Designing a minibinder for Cmr5

How can a small protein cover an oily patch that is ringed with charges? Burying nonpolar surface is favorable, but burying a charge without a partner is costly. A largely helical site on the bacterial CRISPR type III-B/RAMP module-associated protein Cmr5 poses just this problem. Every structure and binding verdict here comes from computation, not experiment.

The target: MMPNIKTLQVIEQQWLDRVVELAEQTMRSSKVYGKQCKDNHWSLKKECPECRAKTSDILQRAQLSNLQNLANSSDSVKALELFIRYQMGRKEGKGWRYTGNSDSSFGSKVIEDFNQLGKWSEQIARDSGESNPKSVHLWLIRLYCGFLSRWFVALKGGEEEVEAVEEE

The starting binder, of 74 residues: QDFDDMSPLEQAAYIMATVAKEFLEEYEGFSPESLFDLFKELLKKVDLGDDDENVDFDSEEFSQAFDKILSELL

Backbone model:
């Protein structure tokens, strides 16, 4: 269910930058946009600067697309949490389990951010008179997942330009 | 039984049952059946990218594996 027009205006005018920043902070701290070599050295490079071994992506872009698609098609926040926890258990879920420079995995940080968006949704619903805070919570999660994908691309993409220049 | 020795279907059921147990312990308003149904609907909406292993989440074999593993975990 979609929030009413007054609520959408409050989000756009007073909360949108915070949602963008929350997604940015999680992407930057988790570093899942980067790559690892066989010895687990992090970099943005196709070859590890320390050992010259080939690197591979920590998280695949498609995994964020899956989350975004589910967020846009699901009416249940708990279902999205369930999905993330399932991904963390899979062999292919290494990116979701990646900690970067923190004690928390990327998957755990995304779930924590969903909870933070829930707290904001309660405040937004009070401020705008929205009768259903869950509709606000889902709307914020959908925005957040979109920003998470955009920050992933932005932080990863600078490396591609550098490598293209160096190949000249 | 070691996880790596399980079939792809058993591995998926084990992960799903483990997460379901955690949800049942952490949240109210869920049952094993409701969590299983919720998982199935979610996983139908995504491409998990497994080249050799398309687990049929609608099969009786899968539901029986989920139920068995969850009952052992609880």
């Amino acid at each position: 269910m979609m929030p009413n027009i007054k609520t959408l205006q409050v989000i756009e005018q007073q909360w949108l930058d915070r949602v963008v920043e929350l997604a940015e902070q999680t992407m930057r701290s988790s570093k899942v946009y980067g790559k690892q070599c066989k010895d687990n050295h992090w970099s943005l490079k196709k070859e590890c600067p320390e050992c010259r071994a080939k690197t591979s992506d920590i998280l695949q872009r498609a995994q964020l697309s899956n989350l975004q698609n589910l967020a846009n098609s699901s009416d249940s926040v708990k279902a999205l949490e369930l999905f993330i926890r399932y991904q963390m258990g899979r062999k292919e879920g290494k990116g979701w389990r990646y900690t970067g420079n923190s004690d928390s995995s990327f998957g755990s940080k995304v779930i924590e951010d969903f909870n933070q968006l829930g707290k904001w949704s309660e405040q937004i619903a009070r401020d705008s008179g929205e009768s259903n805070p869950k509709s606000v919570h889902l709307w914020l999660i959908r925005l957040y997942c979109g920003f998470l994908s955009r920050w992933f691309v932005a932080l990863k993409g600078g490396e591609e330009e550098v490598e293209a220049v160096e190949e000249e | 039984q070691d996880f790596d020795d399980m079939s792809p279907l058993e591995q998926a059921a084990y992960i799903m049952a483990t997460v379901a147990k955690e949800f049942l312990e952490e949240y109210e308003g869920f049952s094993p059946e409701s969590l299983f149904d919720l998982f199935k609907e979610l996983l139908k909406k995504v491409d998990l990218g497994d080249d050799d292993e398309n687990v049929d989440f609608d099969s009786e074999e899968f539901s029986q594996a989920f139920d068995k593993i969850l009952s052992e975990l609880l």

On the target, L70, A79, L82, F83 and Y86 supply the nonpolar surface, and K78, E81, R85, R90, K91 and E92 the charges. Mutations are always in the binder, and each mutant is made from, and compared with, the best design so far.

Q: F23, in the binder's first helix, lies against target K78, E81, L82 and R85. What does F23K do?

A: Predicted affinity is far lower. The lysine pairs with target E81 and still touches L82, but leaves K78 and brings its positive charge near R85, which loses its salt bridge to binder E26. One new ion pair probably cannot repay that repulsion and the loss of a broad nonpolar ring.

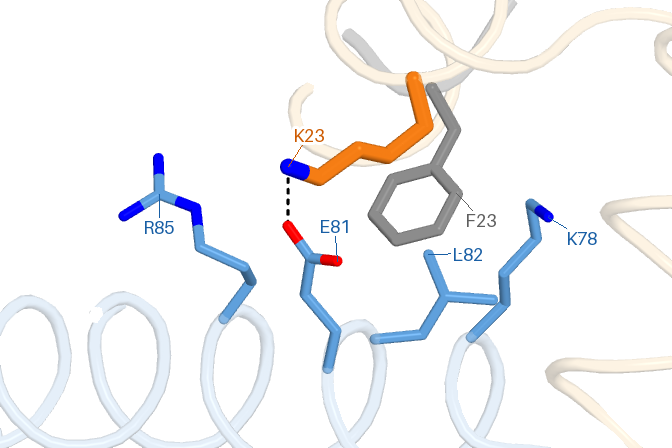
F23K beside target K78, E81, L82 and R85, with the old side chain gray, the new one orange and the target's residues blue. These views use one predicted model apiece and draw its polar contacts as dashes; the text follows the consensus of the predictions, so the two can differ.

Q: In the same helix, I15 touches target Y86, G89 and R90. How does I15T fare?

A: It is predicted to improve binding, and we carry it forward. Threonine keeps Y86 and G89 but no longer reaches R90, and binder L48 loses its backbone hydrogen bond to that arginine. A smaller, more polar residue may suit this edge, though the contacts alone do not explain the gain.

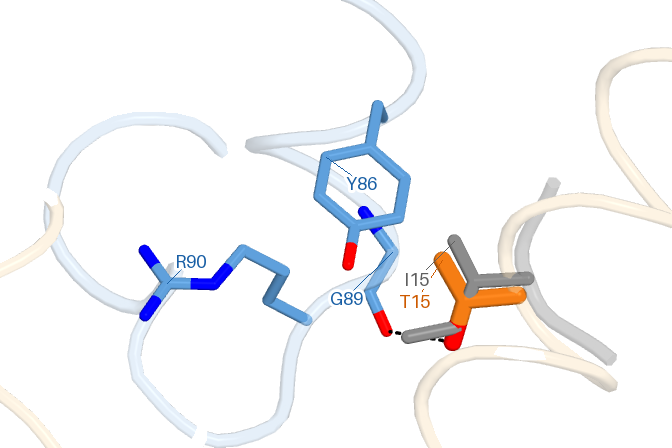
I15T with target Y86, G89 and R90.

Q: Binder loop residue Y27 rests on target K78 and E81, hydrogen-bonding to the latter. In the second helix, L38 and L42 both cover target A79 and L82, and L42 also meets L70. What about Y27F, L38I and L42Y together?

A: This mutant is much less likely to bind, by the model, which finds no reliable placement for it. A missing hydroxyl, altered branching or a crowding ring could each be responsible.

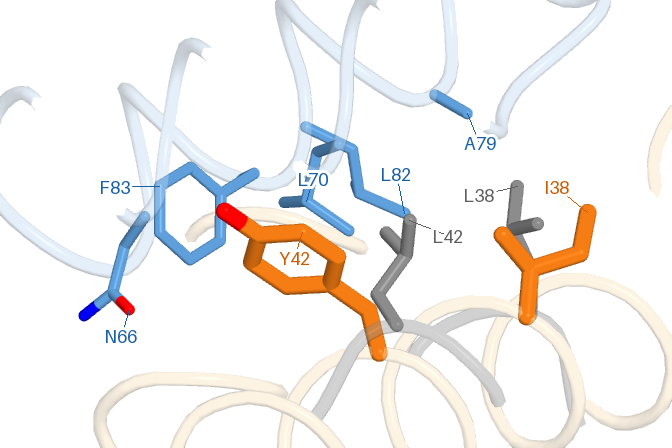
L42Y and L38I superimposed on the earlier pose, near target L70, A79, L82 and F83.

Q: K45, at the end of the binder's second helix, leans on target L70. What if K45D reverses its charge?

A: Predicted binding is essentially unchanged. The aspartate makes no lasting contact, while binder F3 picks up target K91 and binder L43 picks up F83. The lysine's contact appears dispensable, but we keep the previous design.

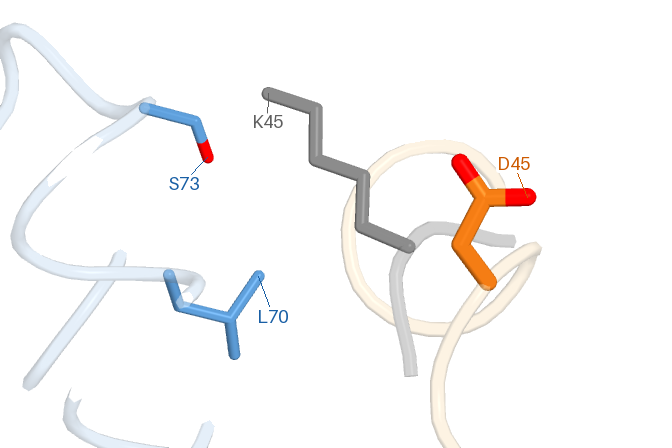
K45D with target L70 and S73.

Q: Binder F23, L35, L38 and F39 all converge on target L82, with F23 also reaching the neighboring charges, L38 meeting A79 and F39 meeting Y86. What follows from F23A, L35V, L38S and F39D?

A: The set is predicted to be severely deleterious, and no dependable complex emerges. Shrinking these side chains and making two of them polar probably strips the cover from L82, and may also loosen the binder's core.

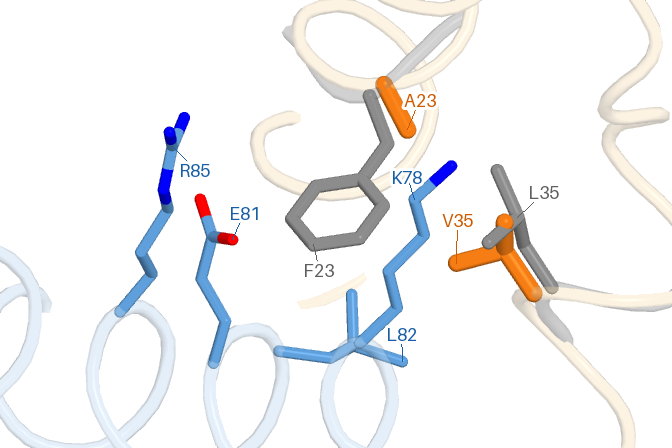
F23A and L35V superimposed on the earlier pose, beside target K78, E81, L82 and R85.

Q: D50, in a binder loop, has no persistent contact with the target. Does D50E matter?

A: It is predicted to be neutral and is not kept. The longer acid finds no partner either. Binder D51 gains a contact with target E92 and binder V46 loses one with L70, to little net effect.

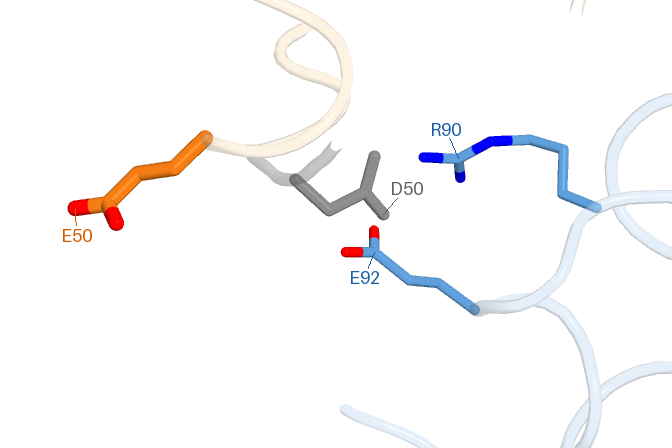
D50E near target R90 and E92.

Q: E26, in the binder's first helix, forms a salt bridge with target R85 while sitting near target E81. What do we expect of E26S?

A: Predicted affinity stays about the same, so E26 remains. Serine is out of touch with the target. Attraction and repulsion disappear together, and plausibly they had nearly cancelled.

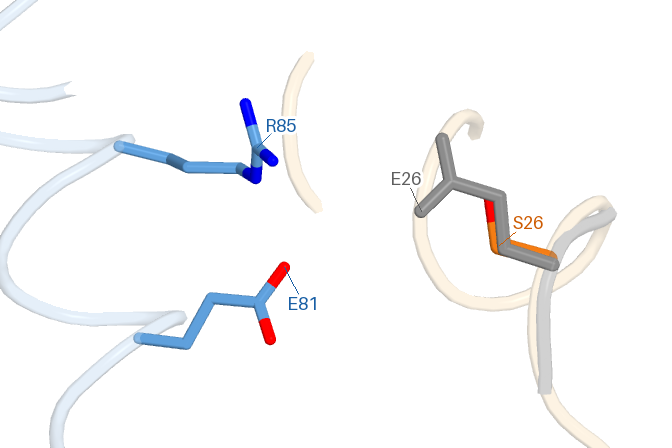
E26S with target E81 and R85.

Q: In the binder's first helix, Q11 grazes target K91, M16 grazes Y86, and E26 pairs with R85. Binder loop residue L48 rests on target R90. What comes of Q11Y, M16L, E26Q and L48H?

A: Predicted binding hardly moves, and none is adopted. Binder Y11 hydrogen-bonds to the backbone of target G89 and lies along R90 and K91, L16 settles on Y86, and Q26 hydrogen-bonds to R85. But H48 disengages, binder L35 and F39 leave target L82, and binder L43 leaves Y86. Gains at the rim may be offset by losses in the center.

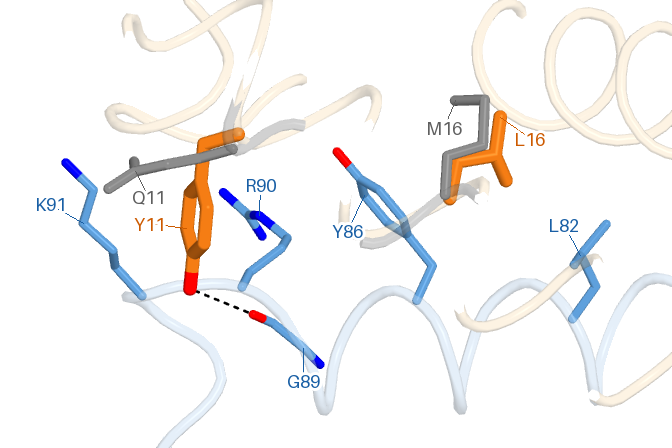
Q11Y and M16L near target Y86, G89, R90 and K91.

Q: Binder L38 covers target A79 and L82, F39 covers L82 and Y86, and F57, in a loop, only brushes Y86. What happens with L38M, F39M and F57W?

A: Predicted binding is improved, and all three go forward. M38 preserves both contacts, M39 retains only L82, and W57 still just brushes Y86. Binder L43 gains target F83. Flexible methionines may let the second helix fit more closely, but no single mutation can be credited.

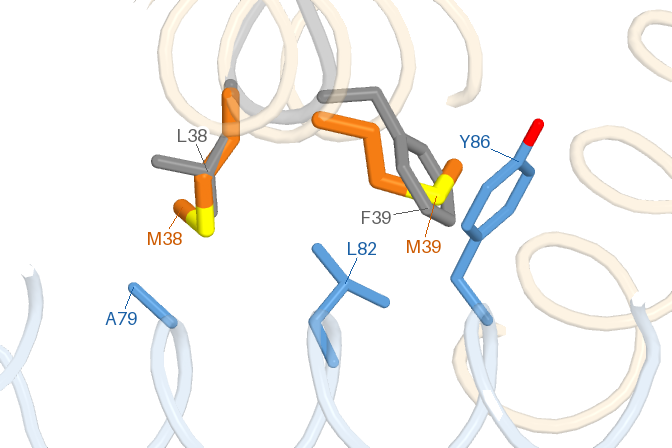
L38M and F39M with target A79, L82 and Y86.

Q: In the binder's loops, F3 skims target K91, V46 contacts N66, L70 and F83, and L48 lies on R90. How about F3L, V46T and L48Y?

A: Together they are predicted to impair binding. L3 now rests on target K91, which also pairs with binder D4, and Y48 keeps R90 while hydrogen-bonding to Q87. However, T46 loses target L70 and binder L43 loses F83. The new polar interactions may not make up for weaker nonpolar packing.

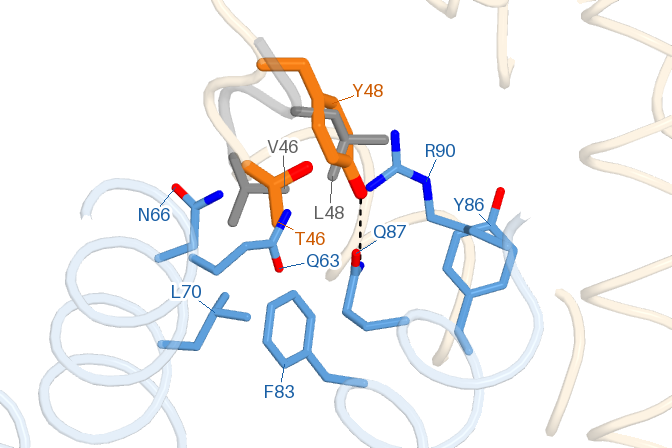
L48Y and V46T among target N66, L70, F83, Q87 and R90.

Q: A12, in the binder's first helix, is in marginal contact with target Y86. Binder Y27 hydrogen-bonds to target K78 and E81, and L35 and M39 sit on L82. What do A12S, Y27F, L35Y and M39P do?

A: Predicted affinity falls sharply, with no trustworthy pose. Proline inside a helix is an obvious suspect because it disrupts backbone hydrogen bonding, but the other mutations could contribute. Both mutants containing Y27F have now lost a reliable pose, though neither tests it alone.

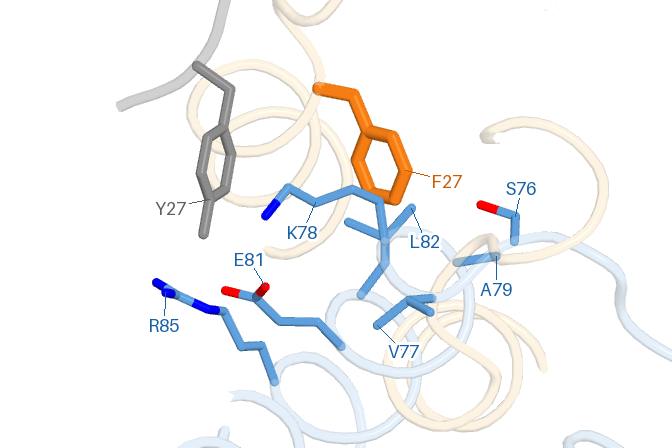
Y27F superimposed on the earlier pose, near target K78, E81 and L82.

Q: Binder Y14 in the first helix, D52 in a loop and F66 in the third helix have no regular target contact, and loop residue E53 just reaches target R90. What is the effect of Y14V, D52T, E53S and F66Y?

A: The combination is predicted to be beneficial and becomes the best design so far. None of the new residues steadily touches the target. Binder L42 takes over from L43 on target F83, and binder D50 moves against target E92 despite their like charges. Removing two acids might reposition the loop, but the contacts give no clear explanation.

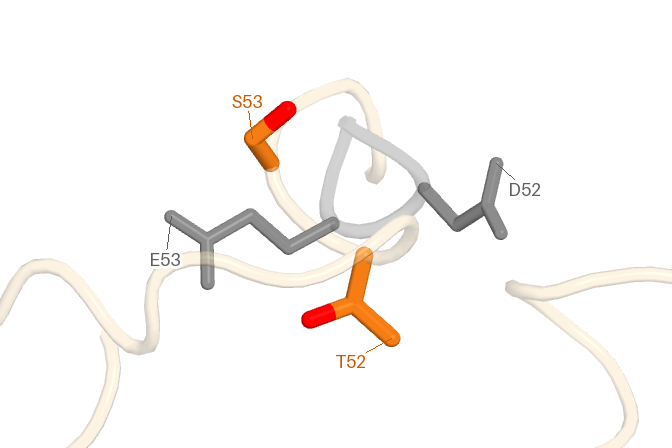
D52T and E53S, with the old binder superimposed on the new pose and no target residue near enough to draw.

Q: Binder M38 sits on target A79 and L82, and V46 on N66, L70 and F83. Binder D50 and D51 now form salt bridges with target R90 and K91 respectively, both close to E92. What if we make M38Y, V46H, D50Y and D51W?

A: Predicted binding is greatly reduced, and the binder adopts a different pose. Y38 lands on target I5 and L8, H46 on target E12, L16 and L143, and Y50 on target S73, while W51 finds no stable partner. Bulky rings and the loss of both salt bridges probably disfavor the original fit.

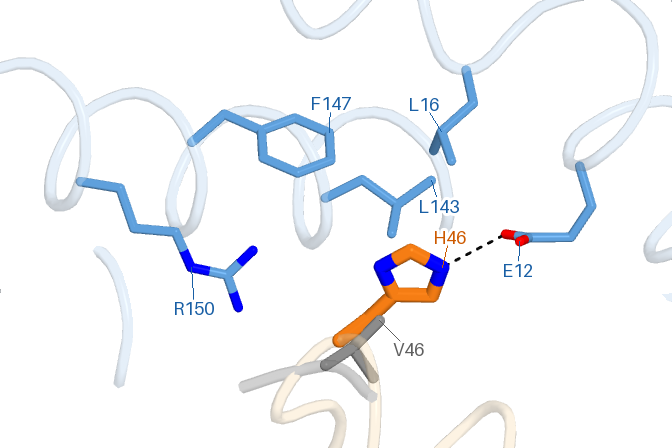
V46H, with the old binder superimposed on the new pose, near target E12, L16 and L143.

Q: Binder Y27 lies across target K78 and E81 and hydrogen-bonds to E81. What does Y27D do alone?

A: The mutant is less likely to bind, by the model. Aspartate holds no steady contact, even with lysine nearby. It is probably too short to replace the ring, and its charge is a poor match for E81.

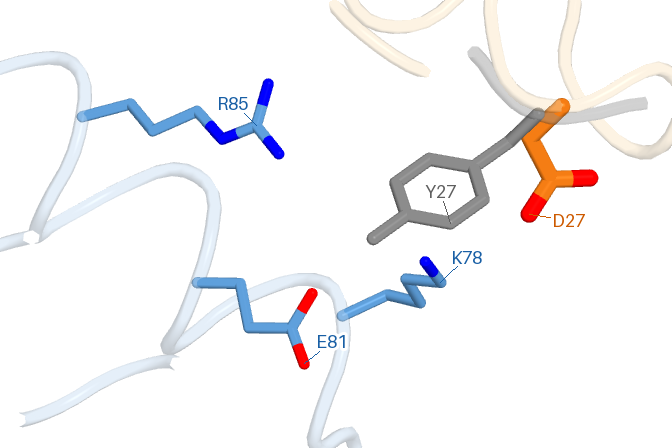
Y27D with target K78, E81 and R85.

Q: Binder L48 rests on target R90 and hydrogen-bonds to it through the backbone. And L48Y by itself?

A: Predicted affinity is lower. Tyrosine still touches R90, and binder T52 gains a hydrogen bond there, but the backbone bond from position 48 is gone. So are binder D47's backbone bond to target N66 and D51's salt bridge with K91. Since histidine here was tolerated in an earlier combination, the larger ring may be displacing the loop.

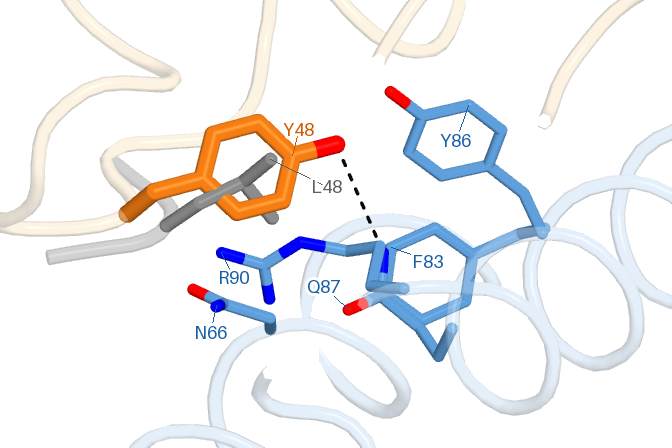
L48Y among target N66, F83, Q87 and R90.

The best design overall carries Y14V, I15T, L38M, F39M, D52T, E53S, F57W and F66Y. Its modelled interface is confident, and its predicted binding is far better than at the start.

The final binder: QDFDDMSPLEQAAVTMATVAKEFLEEYEGFSPESLFDMMKELLKKVDLGDDTSNVDWDSEEFSQAYDKILSELL

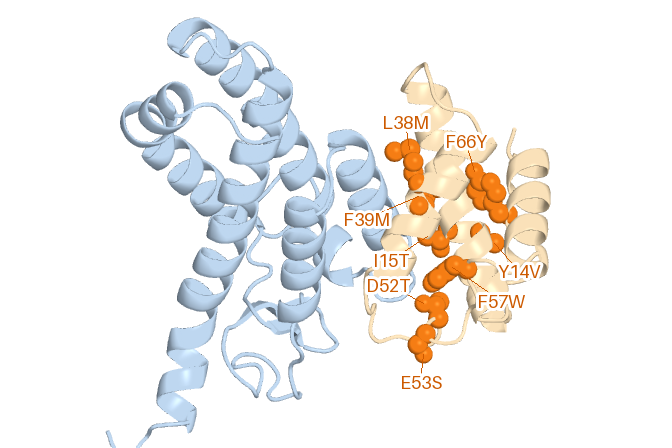
The final complex, with the target pale blue, the binder pale orange and the side chains changed from the start as orange spheres.

What, then, does this target want? The predictions favor nonpolar cover for target L70, A79, L82, F83 and Y86, supplied by binder F23, L35, M38, M39, L42, L43 and V46. They favor rings at binder positions 23 and 27, lying along target K78 and E81, and threonine over isoleucine at 15. At the rim, the favored design pairs binder E22 with target R85, D50 with R90 and D51 with K91, though these pairs are not shown to be essential, and binder E26 and K45 appear replaceable. The predictions argue against lysine at 23, aspartate at 27 and tyrosine at 48. Less certainly, because such mutations come only in groups, they argue against small polar residues, proline or tyrosine on the contact face of the second helix.